Binder substitutions against a DUF1722 domain-containing protein

The target was a DUF1722 domain-containing protein from Bacillaceae.

Target sequence: MSTKRIRTLTEKLWARNKYTVMAKGYEHYKNVSTALKNAESNEQLLGVYTLLKDTLKLPYTRKGMRTTLEHMWGYFKKFATSEEKELFIMKRNALDDTEILTDQDIENIRSYLSELLATYYSDYLKKSHFLHPKEKWNEVYDRKQLKVITEVDYL

Starting minibinder sequence: DDEEYEDLIELVDDEILTELLDARDWAAAERMLGGNSELAAEIRALAEAGEAGMDPREYRAQRERTERKMQRALARVALREYRQGRFIIVDLI

Predicted complex (target, then binder):
């Protein structure tokens, strides 16, 4: 595949997965973002793909989840009600108070953000793998066709 | 051009509108939008309406319309960069 085309698809993979990566740690978000920014060749773009794939295997962290909650809140903060803001603060404080991040803690945050998204629609945020963890992380639109991106596409 | 444009519009993060509304630097907004002074003025008007306490439902509807215009404008800027062979990073600062 041409470098321009696979670069565009890799940027779509990043856009889809960046909040999942952020939820694992902001340092991982910066590492992948920087690698993509610096990549010029198909081989370097394959390196970004591999880094992203490996990073997505990492566990969610309390600090990463807090950062993701705050960033996603930014999509809604200007039109959220006082009640919704109070719930955001409660969710954030619950993260600050937990010693062990559980799957239920993550799902509670995901459900809250999904409810906000249903009210305050965002095309960009709706596509985030963080909100759709059972979908394939490496599935993006190539033009109008849904494509699963693999290492072979970088050849 | 339609397929390249559609790829690039998908990459425009709508959080960018929030950043522009918060920054309130309308000259910088116009530059980011490729010199689109009309859209920069619309974004300024949206920020002023939000501060004035516009009805939340009306504000959301207007914001969605302005956001789509911003996405189109940024996609056109990105298309120019893409055609010049520069790399595209659509990411929050």
């Amino acid at each position: 595949m041409s470098t321009k085309r696979i670069r565009t698809l890799t940027e779509k993979l990043w856009a889809r997965n960046k909040y999942t990566v952020m939820a694992k740690g902001y340092e991982h978000y910066k590492n992948v973002s920087t690698a993509l920014k610096n990549a010029e060749s198909n081989e370097q773009l394959l390196g970004v793909y591999t880094l992203l794939k490996d990073t997505l295997k990492l566990p969610y962290t309390r600090k990463g989840m807090r950062t993701t909650l705050e960033h996603m809140w930014g999509y809604f903060k200007k039109f959220a009600t006082s009640e919704e803001k109070e719930l955001f603060i409660m969710k954030r404080n619950a993260l600050d108070d937990t010693e062990i991040l559980t799957d239920q803690d993550i799902e509670n945050i995901r459900s809250y953000l999904s409810e906000l998204l249903a009210t305050y629609y965002s095309d960009y945020l709706k596509k985030s793998h963080f909100l759709h963890p059972k979908e394939k992380w490496n599935e993006v639109y190539d033009r109008k066709q849904l494509k699963v991106i693999t290492e072979v596409d970088y050849l | 051009d339609d397929e390249e444009y559609e790829d690039l519009i998908e990459l425009v993060d709508d959080e960018i509108l929030t950043e522009l509304l918060d920054a309130r630097d309308w000259a910088a907004a116009e530059r980011m939008l490729g010199g689109n002074s009309e859209l920069a003025a619309e974004i300024r008007a949206l920020a002023e309406a939000g501060e004035a306490g516009m009805d939340p439902r009306e504000y959301r509807a207007q914001r969605e319309r302005t956001e789509r215009k911003m996405q189109r404008a940024l996609a056109r800027v990105a298309l120019r960069e893409y055609r010049q062979g520069r790399f595209i990073i659509v990411d929050l600062i």

All structures and binding effects described here were predicted by computation, and none was measured in an experiment.

Round 1 tried E15R in the binder's second helix, where Glu15 lay against target Tyr75. Predicted binding rose. Arg15 kept that contact and added a hydrogen bond to the backbone of target His71, probably helping because arginine can donate to a carbonyl and glutamate cannot. E15R was carried forward.

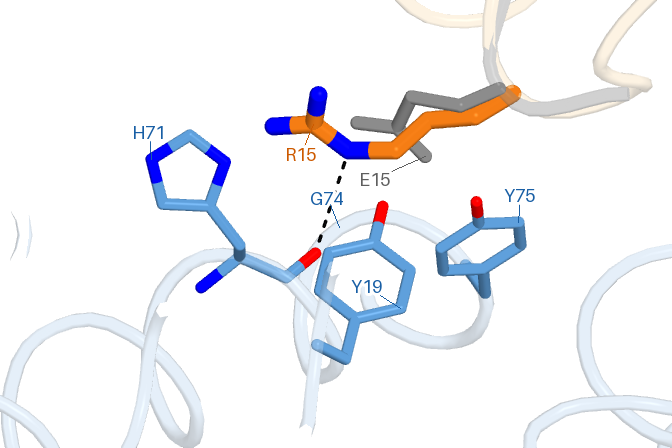
E15R near target Tyr19, His71, Gly74 and Tyr75, with the old side chain gray, the new one orange and target residues blue. These views use one predicted model apiece and draw its polar contacts as dashes; the description keeps to bonds found in a majority of the models.

Round 2 made L21A, shortening a leucine in the same helix that rested on target Lys78. This left predicted affinity about where it was. Ala21 had no lasting contact with the target, suggesting that the leucine's contact contributed little. Leu21 stayed.

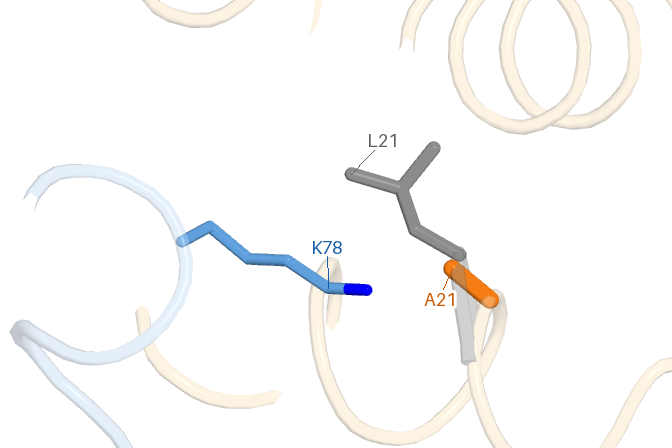
L21A beside target Lys78.

Round 3 made R83A in the binder's fifth helix, where Arg83 only grazed target Lys4. In a word, the prediction was worse. Ala83 made no stable contact, and binder Tyr59 and Arg60 lost their packing against target Phe79 and Tyr120, respectively. Arg83 may have helped position the helix indirectly, and it was retained.

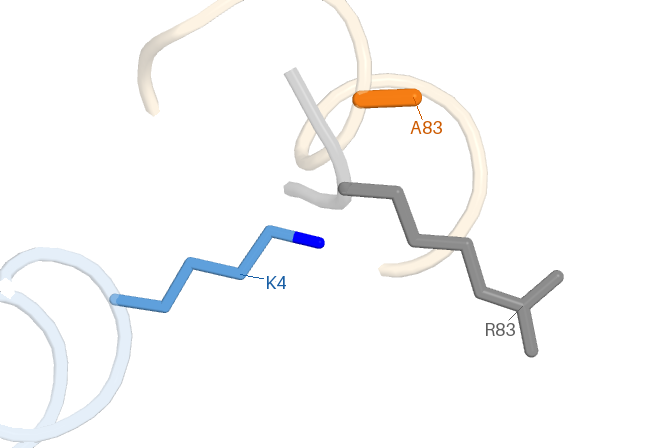
R83A beside target Lys4.

Round 4 made R15G, removing the side chain that touched target Tyr75 and bonded to the His71 backbone. Once it was made, the modelled interaction was severely undermined, and the binder could not be placed reliably. Glycine probably both gave up those contacts and loosened the helix. Arg15 stayed.

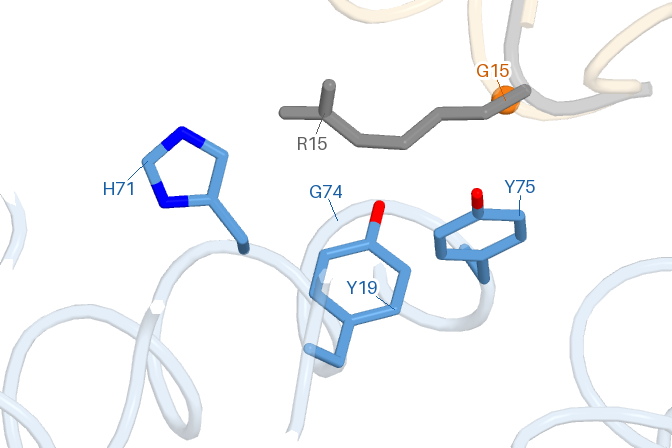
R15G with target Tyr19, His71, Gly74 and Tyr75.

Round 5 combined R63Y+Y82S in the fifth helix, where Arg63 had touched target Phe79 and Tyr82 had touched target Lys4. Between the best design so far and this variant, the better predicted binder was the variant. Tyr63 lay against target Phe79 and Lys78 and hydrogen-bonded to the lysine, while Ser82 hardly reached Lys4. An aromatic ring plausibly suited Phe79, but neither substitution was tested alone. Both were carried forward.

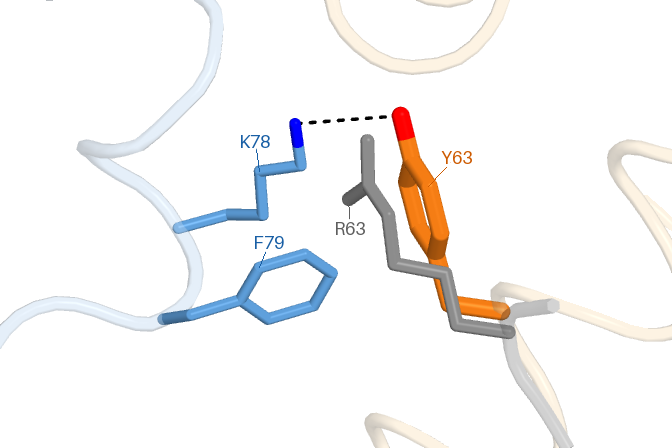
R63Y with target Lys78 and Phe79.

Round 6 made S82R, replacing the serine that skimmed target Lys4. Predicted binding by the variant surpassed that of the best design so far. Arg82 formed a salt bridge with target Glu11, which apparently outweighed the nearby positive charge of target Arg7. Binder Glu4, Val90 and Ile93 also gained contacts with target Lys4, Lys37 and Glu11, respectively. S82R was kept.

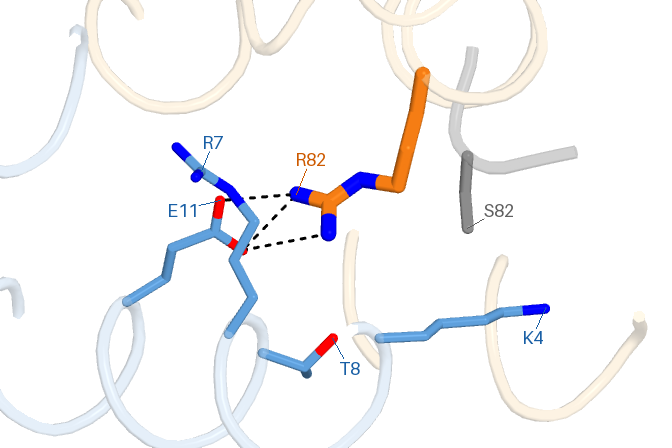
S82R with target Lys4, Arg7, Thr8 and Glu11.

Round 7 tried D13W in the loop between the binder's first two helices. Asp13 had formed a salt bridge with target Lys18, hydrogen-bonded to Tyr75 and nestled against Tyr75 and Tyr124. Predicted binding dropped sharply, and no dependable bound arrangement emerged. The site probably needed a small acidic group, whereas tryptophan was bulky and uncharged. Asp13 stayed.

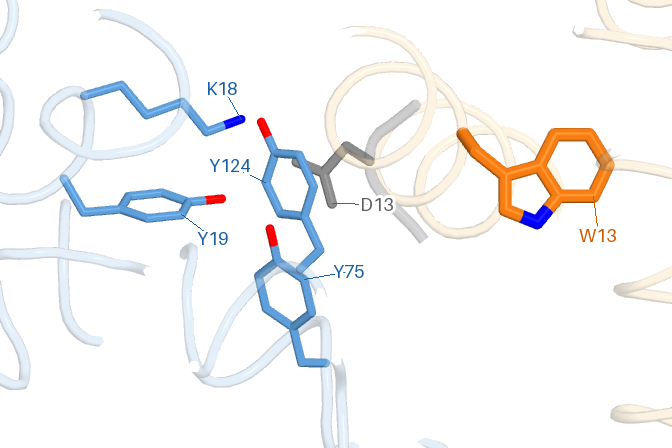
D13W laid onto the earlier design's pose, with target Lys18, Tyr19, Tyr75 and Tyr124.

Round 8 made T18W in the second helix, where Thr18 sat against target Lys77 and Lys78. The substitution weakened predicted affinity. Trp18 touched both lysines and also target Gly74, but binder Asp22 lost its salt bridge to Lys78, and binder Asp91 changed partners. The large ring may have disturbed charge pairs worth more than its added contact. Thr18 was retained.

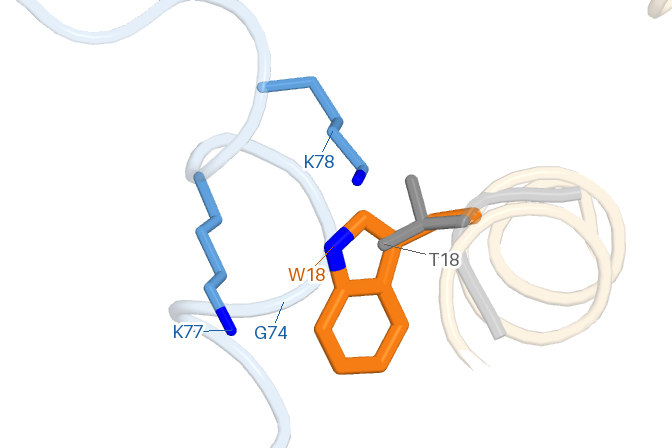
T18W with target Gly74, Lys77 and Lys78.

Round 9 made R82Y, putting the starting tyrosine in place of the arginine paired with target Glu11. The computed verdict, in a word, was worse. Tyr82 leaned on target Lys4, and binder Glu4 lost its salt bridge to that lysine. Losing both charge pairs was the likely cost, and Arg82 stayed.

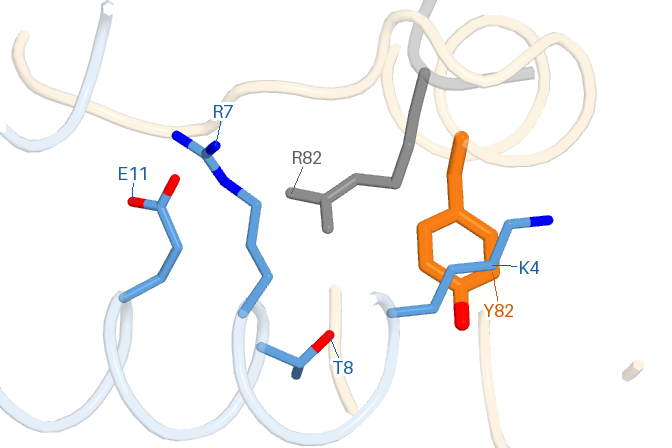
R82Y with target Lys4, Arg7, Thr8 and Glu11.

Round 10 combined V12F+R82W, changing a loop valine that brushed target Tyr124 and the arginine that bridged to target Glu11. With both made, the predicted interaction was greatly weakened. Phe12 still only brushed Tyr124, and Trp82 lay against target Lys4. The missing salt bridge was a plausible cause, although the effect of Phe12 could not be separated out. Neither substitution was kept.

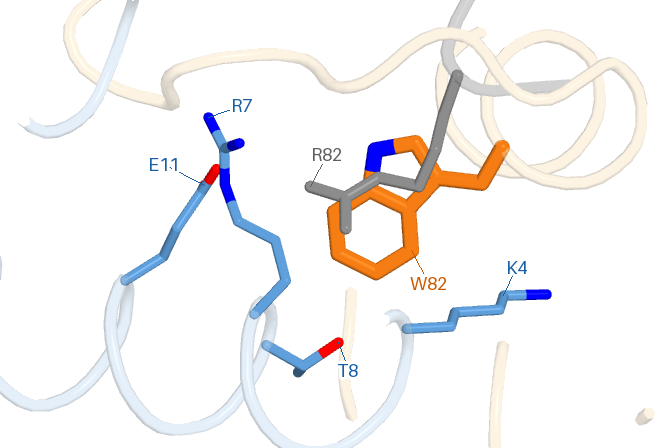
R82W with target Lys4, Arg7, Thr8 and Glu11.

Round 11 made L11D in the binder's first helix, where Leu11 rested against target Glu11 and Lys12. Of the two designs, the best so far was by a wide margin the better predicted binder. Asp11 gained a salt bridge to Lys12 but lost contact with Glu11, and binder Asp7 stopped packing against target Thr8 and Lys12. Another acid near Glu11 was probably a poor exchange for nonpolar packing. Leu11 stayed.

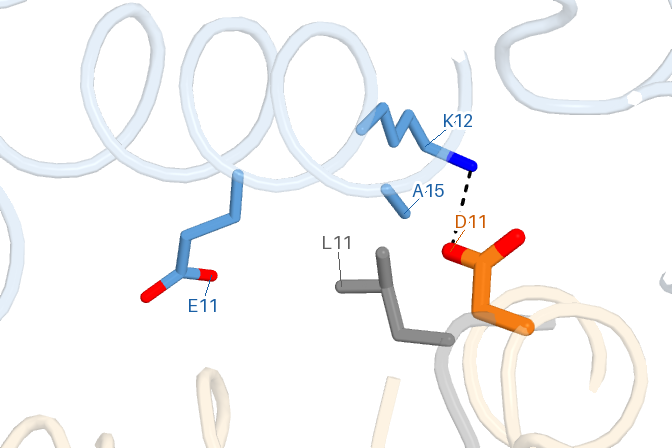
L11D with target Glu11, Lys12 and Ala15.

Round 12 combined D13S+D14T. Binder Asp13 had engaged target Lys18, Tyr75 and Tyr124, while its neighbour Asp14 touched Tyr75 and hydrogen-bonded to target Ser122. Modelled binding by the variant trailed that of the best design so far. Ser13 held no consistent contact, and Thr14 only skimmed Tyr75, Ser122 and Tyr124. Loss of this polar network likely explained the decline, though each substitution's share was unknown. Both aspartates stayed.

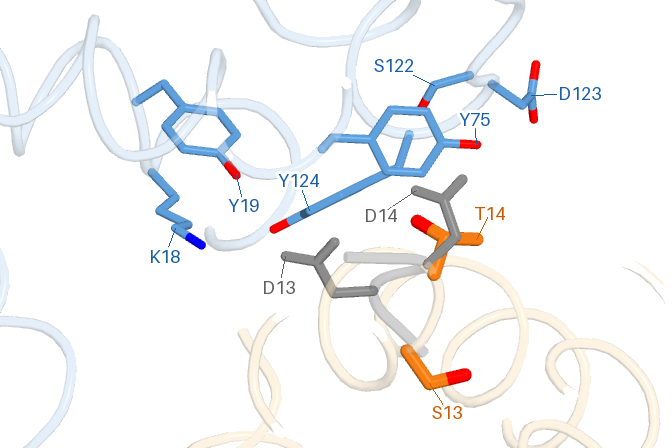
D13S+D14T with target Lys18, Tyr75, Ser122 and Tyr124.

Round 13 tried R82I, replacing the arginine that lay near target Arg7 and paired with Glu11. Predicted binding fell steeply. Ile82 touched target Lys4 and the binder shifted, with its Thr18 losing contact with target Lys77, and its Leu21 and Asp22 losing their packing and salt bridge to Lys78. This suggested that the bridge to Glu11 helped hold the whole binder in place. Arg82 was retained.

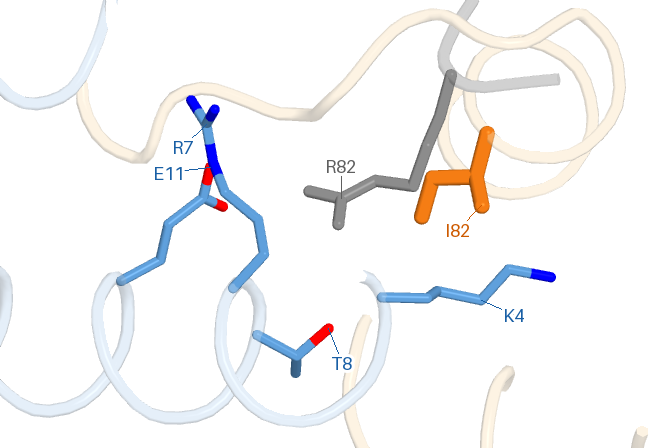
R82I with target Lys4, Arg7, Thr8 and Glu11.

Round 14 combined L11Y+F87Q. Binder Leu11 had contacted target Glu11 and Lys12, and Phe87, in a binder loop, had lain against target Arg7. Summed up in a word, predicted binding was worse. Tyr11 touched target Lys12 and Ala15, Gln87 touched target Arg7 and Lys37, and binder Glu10 lost its salt bridges to target Lys12 and Lys127. The tyrosine may have displaced its neighbour, but the paired change left that uncertain. Neither substitution was kept.

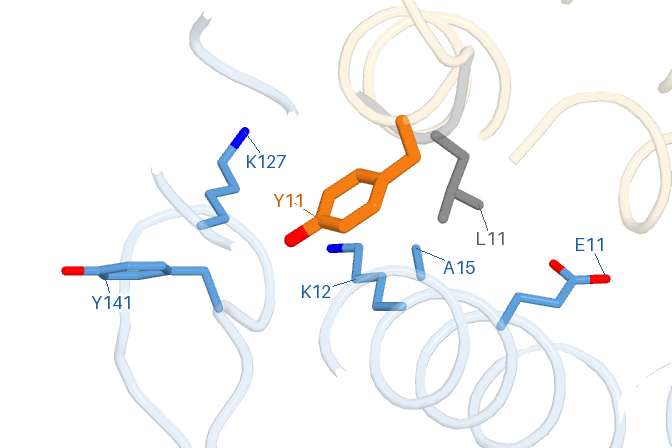
L11Y with target Glu11, Lys12, Ala15 and Lys127.

Round 15 made F87N, removing the ring that rested on target Arg7. This improved predicted affinity. Asn87 hydrogen-bonded to the backbone of target Lys37, while binder Arg82 now lay against Arg7 and binder Asp91 against Lys37. A short amide probably anchored this loop better than the ring had. F87N was kept.

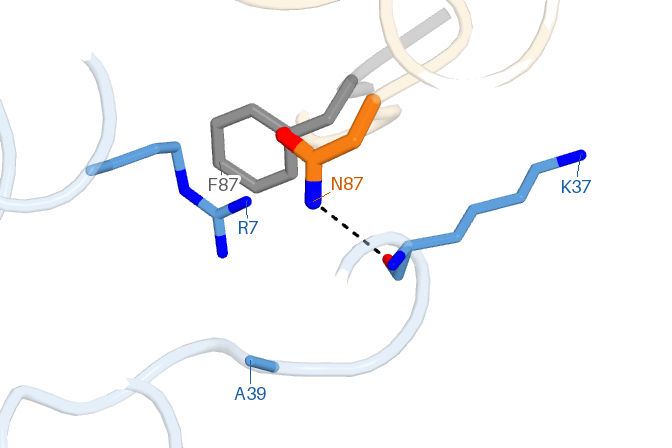
F87N with target Arg7, Lys37 and Ala39.

The best design overall was the round 15 variant, which differed from the start by E15R+R63Y+Y82R+F87N. It ranked far above the start in predicted binding, and its interface was modelled with confidence.

Final sequence: DDEEYEDLIELVDDRILTELLDARDWAAAERMLGGNSELAAEIRALAEAGEAGMDPREYRAQYERTERKMQRALARVALRERRQGRNIIVDLI

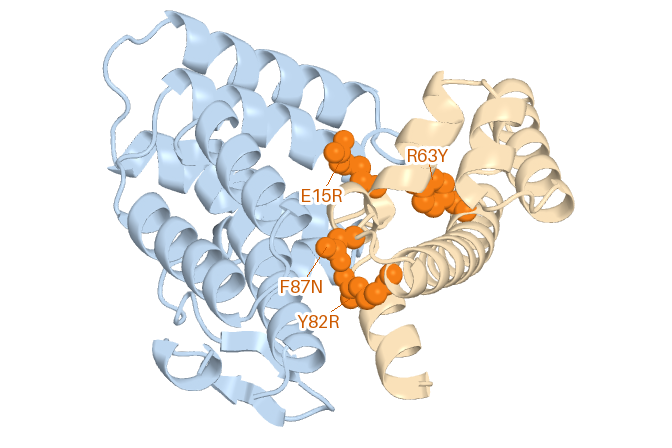
The final complex, with the target pale blue, the binder pale orange and side chains that differ from the start as orange spheres.

The predictions favored a binder that met this target's many basic residues with well-placed acids. Binder Glu3, Glu4, Asp7 and Glu10 faced target Arg143, Lys4, Lys12 and Lys127, binder Asp22 paired with Lys77 and Lys78, and binder Asp91 paired with Lys37, although none of these acids was varied. The evidence was more direct for aspartate at binder position 13, by target Lys18 and Tyr75, and for arginines at 15, by His71 and Tyr75, and at 82, opposite Glu11. The predictions also favored nonpolar leucine at 11, a short amide at 87 and keeping Arg83. Tyrosine at 63 fitted against target Phe79, but was supported only as part of a pair.

The predictions disfavored tryptophan at binder positions 13 and 18, glycine at 15, aspartate at 11 and every uncharged alternative to Arg82 that was tried. An added contact, even a salt bridge, did not reliably improve predicted binding when neighbouring interactions were lost with it.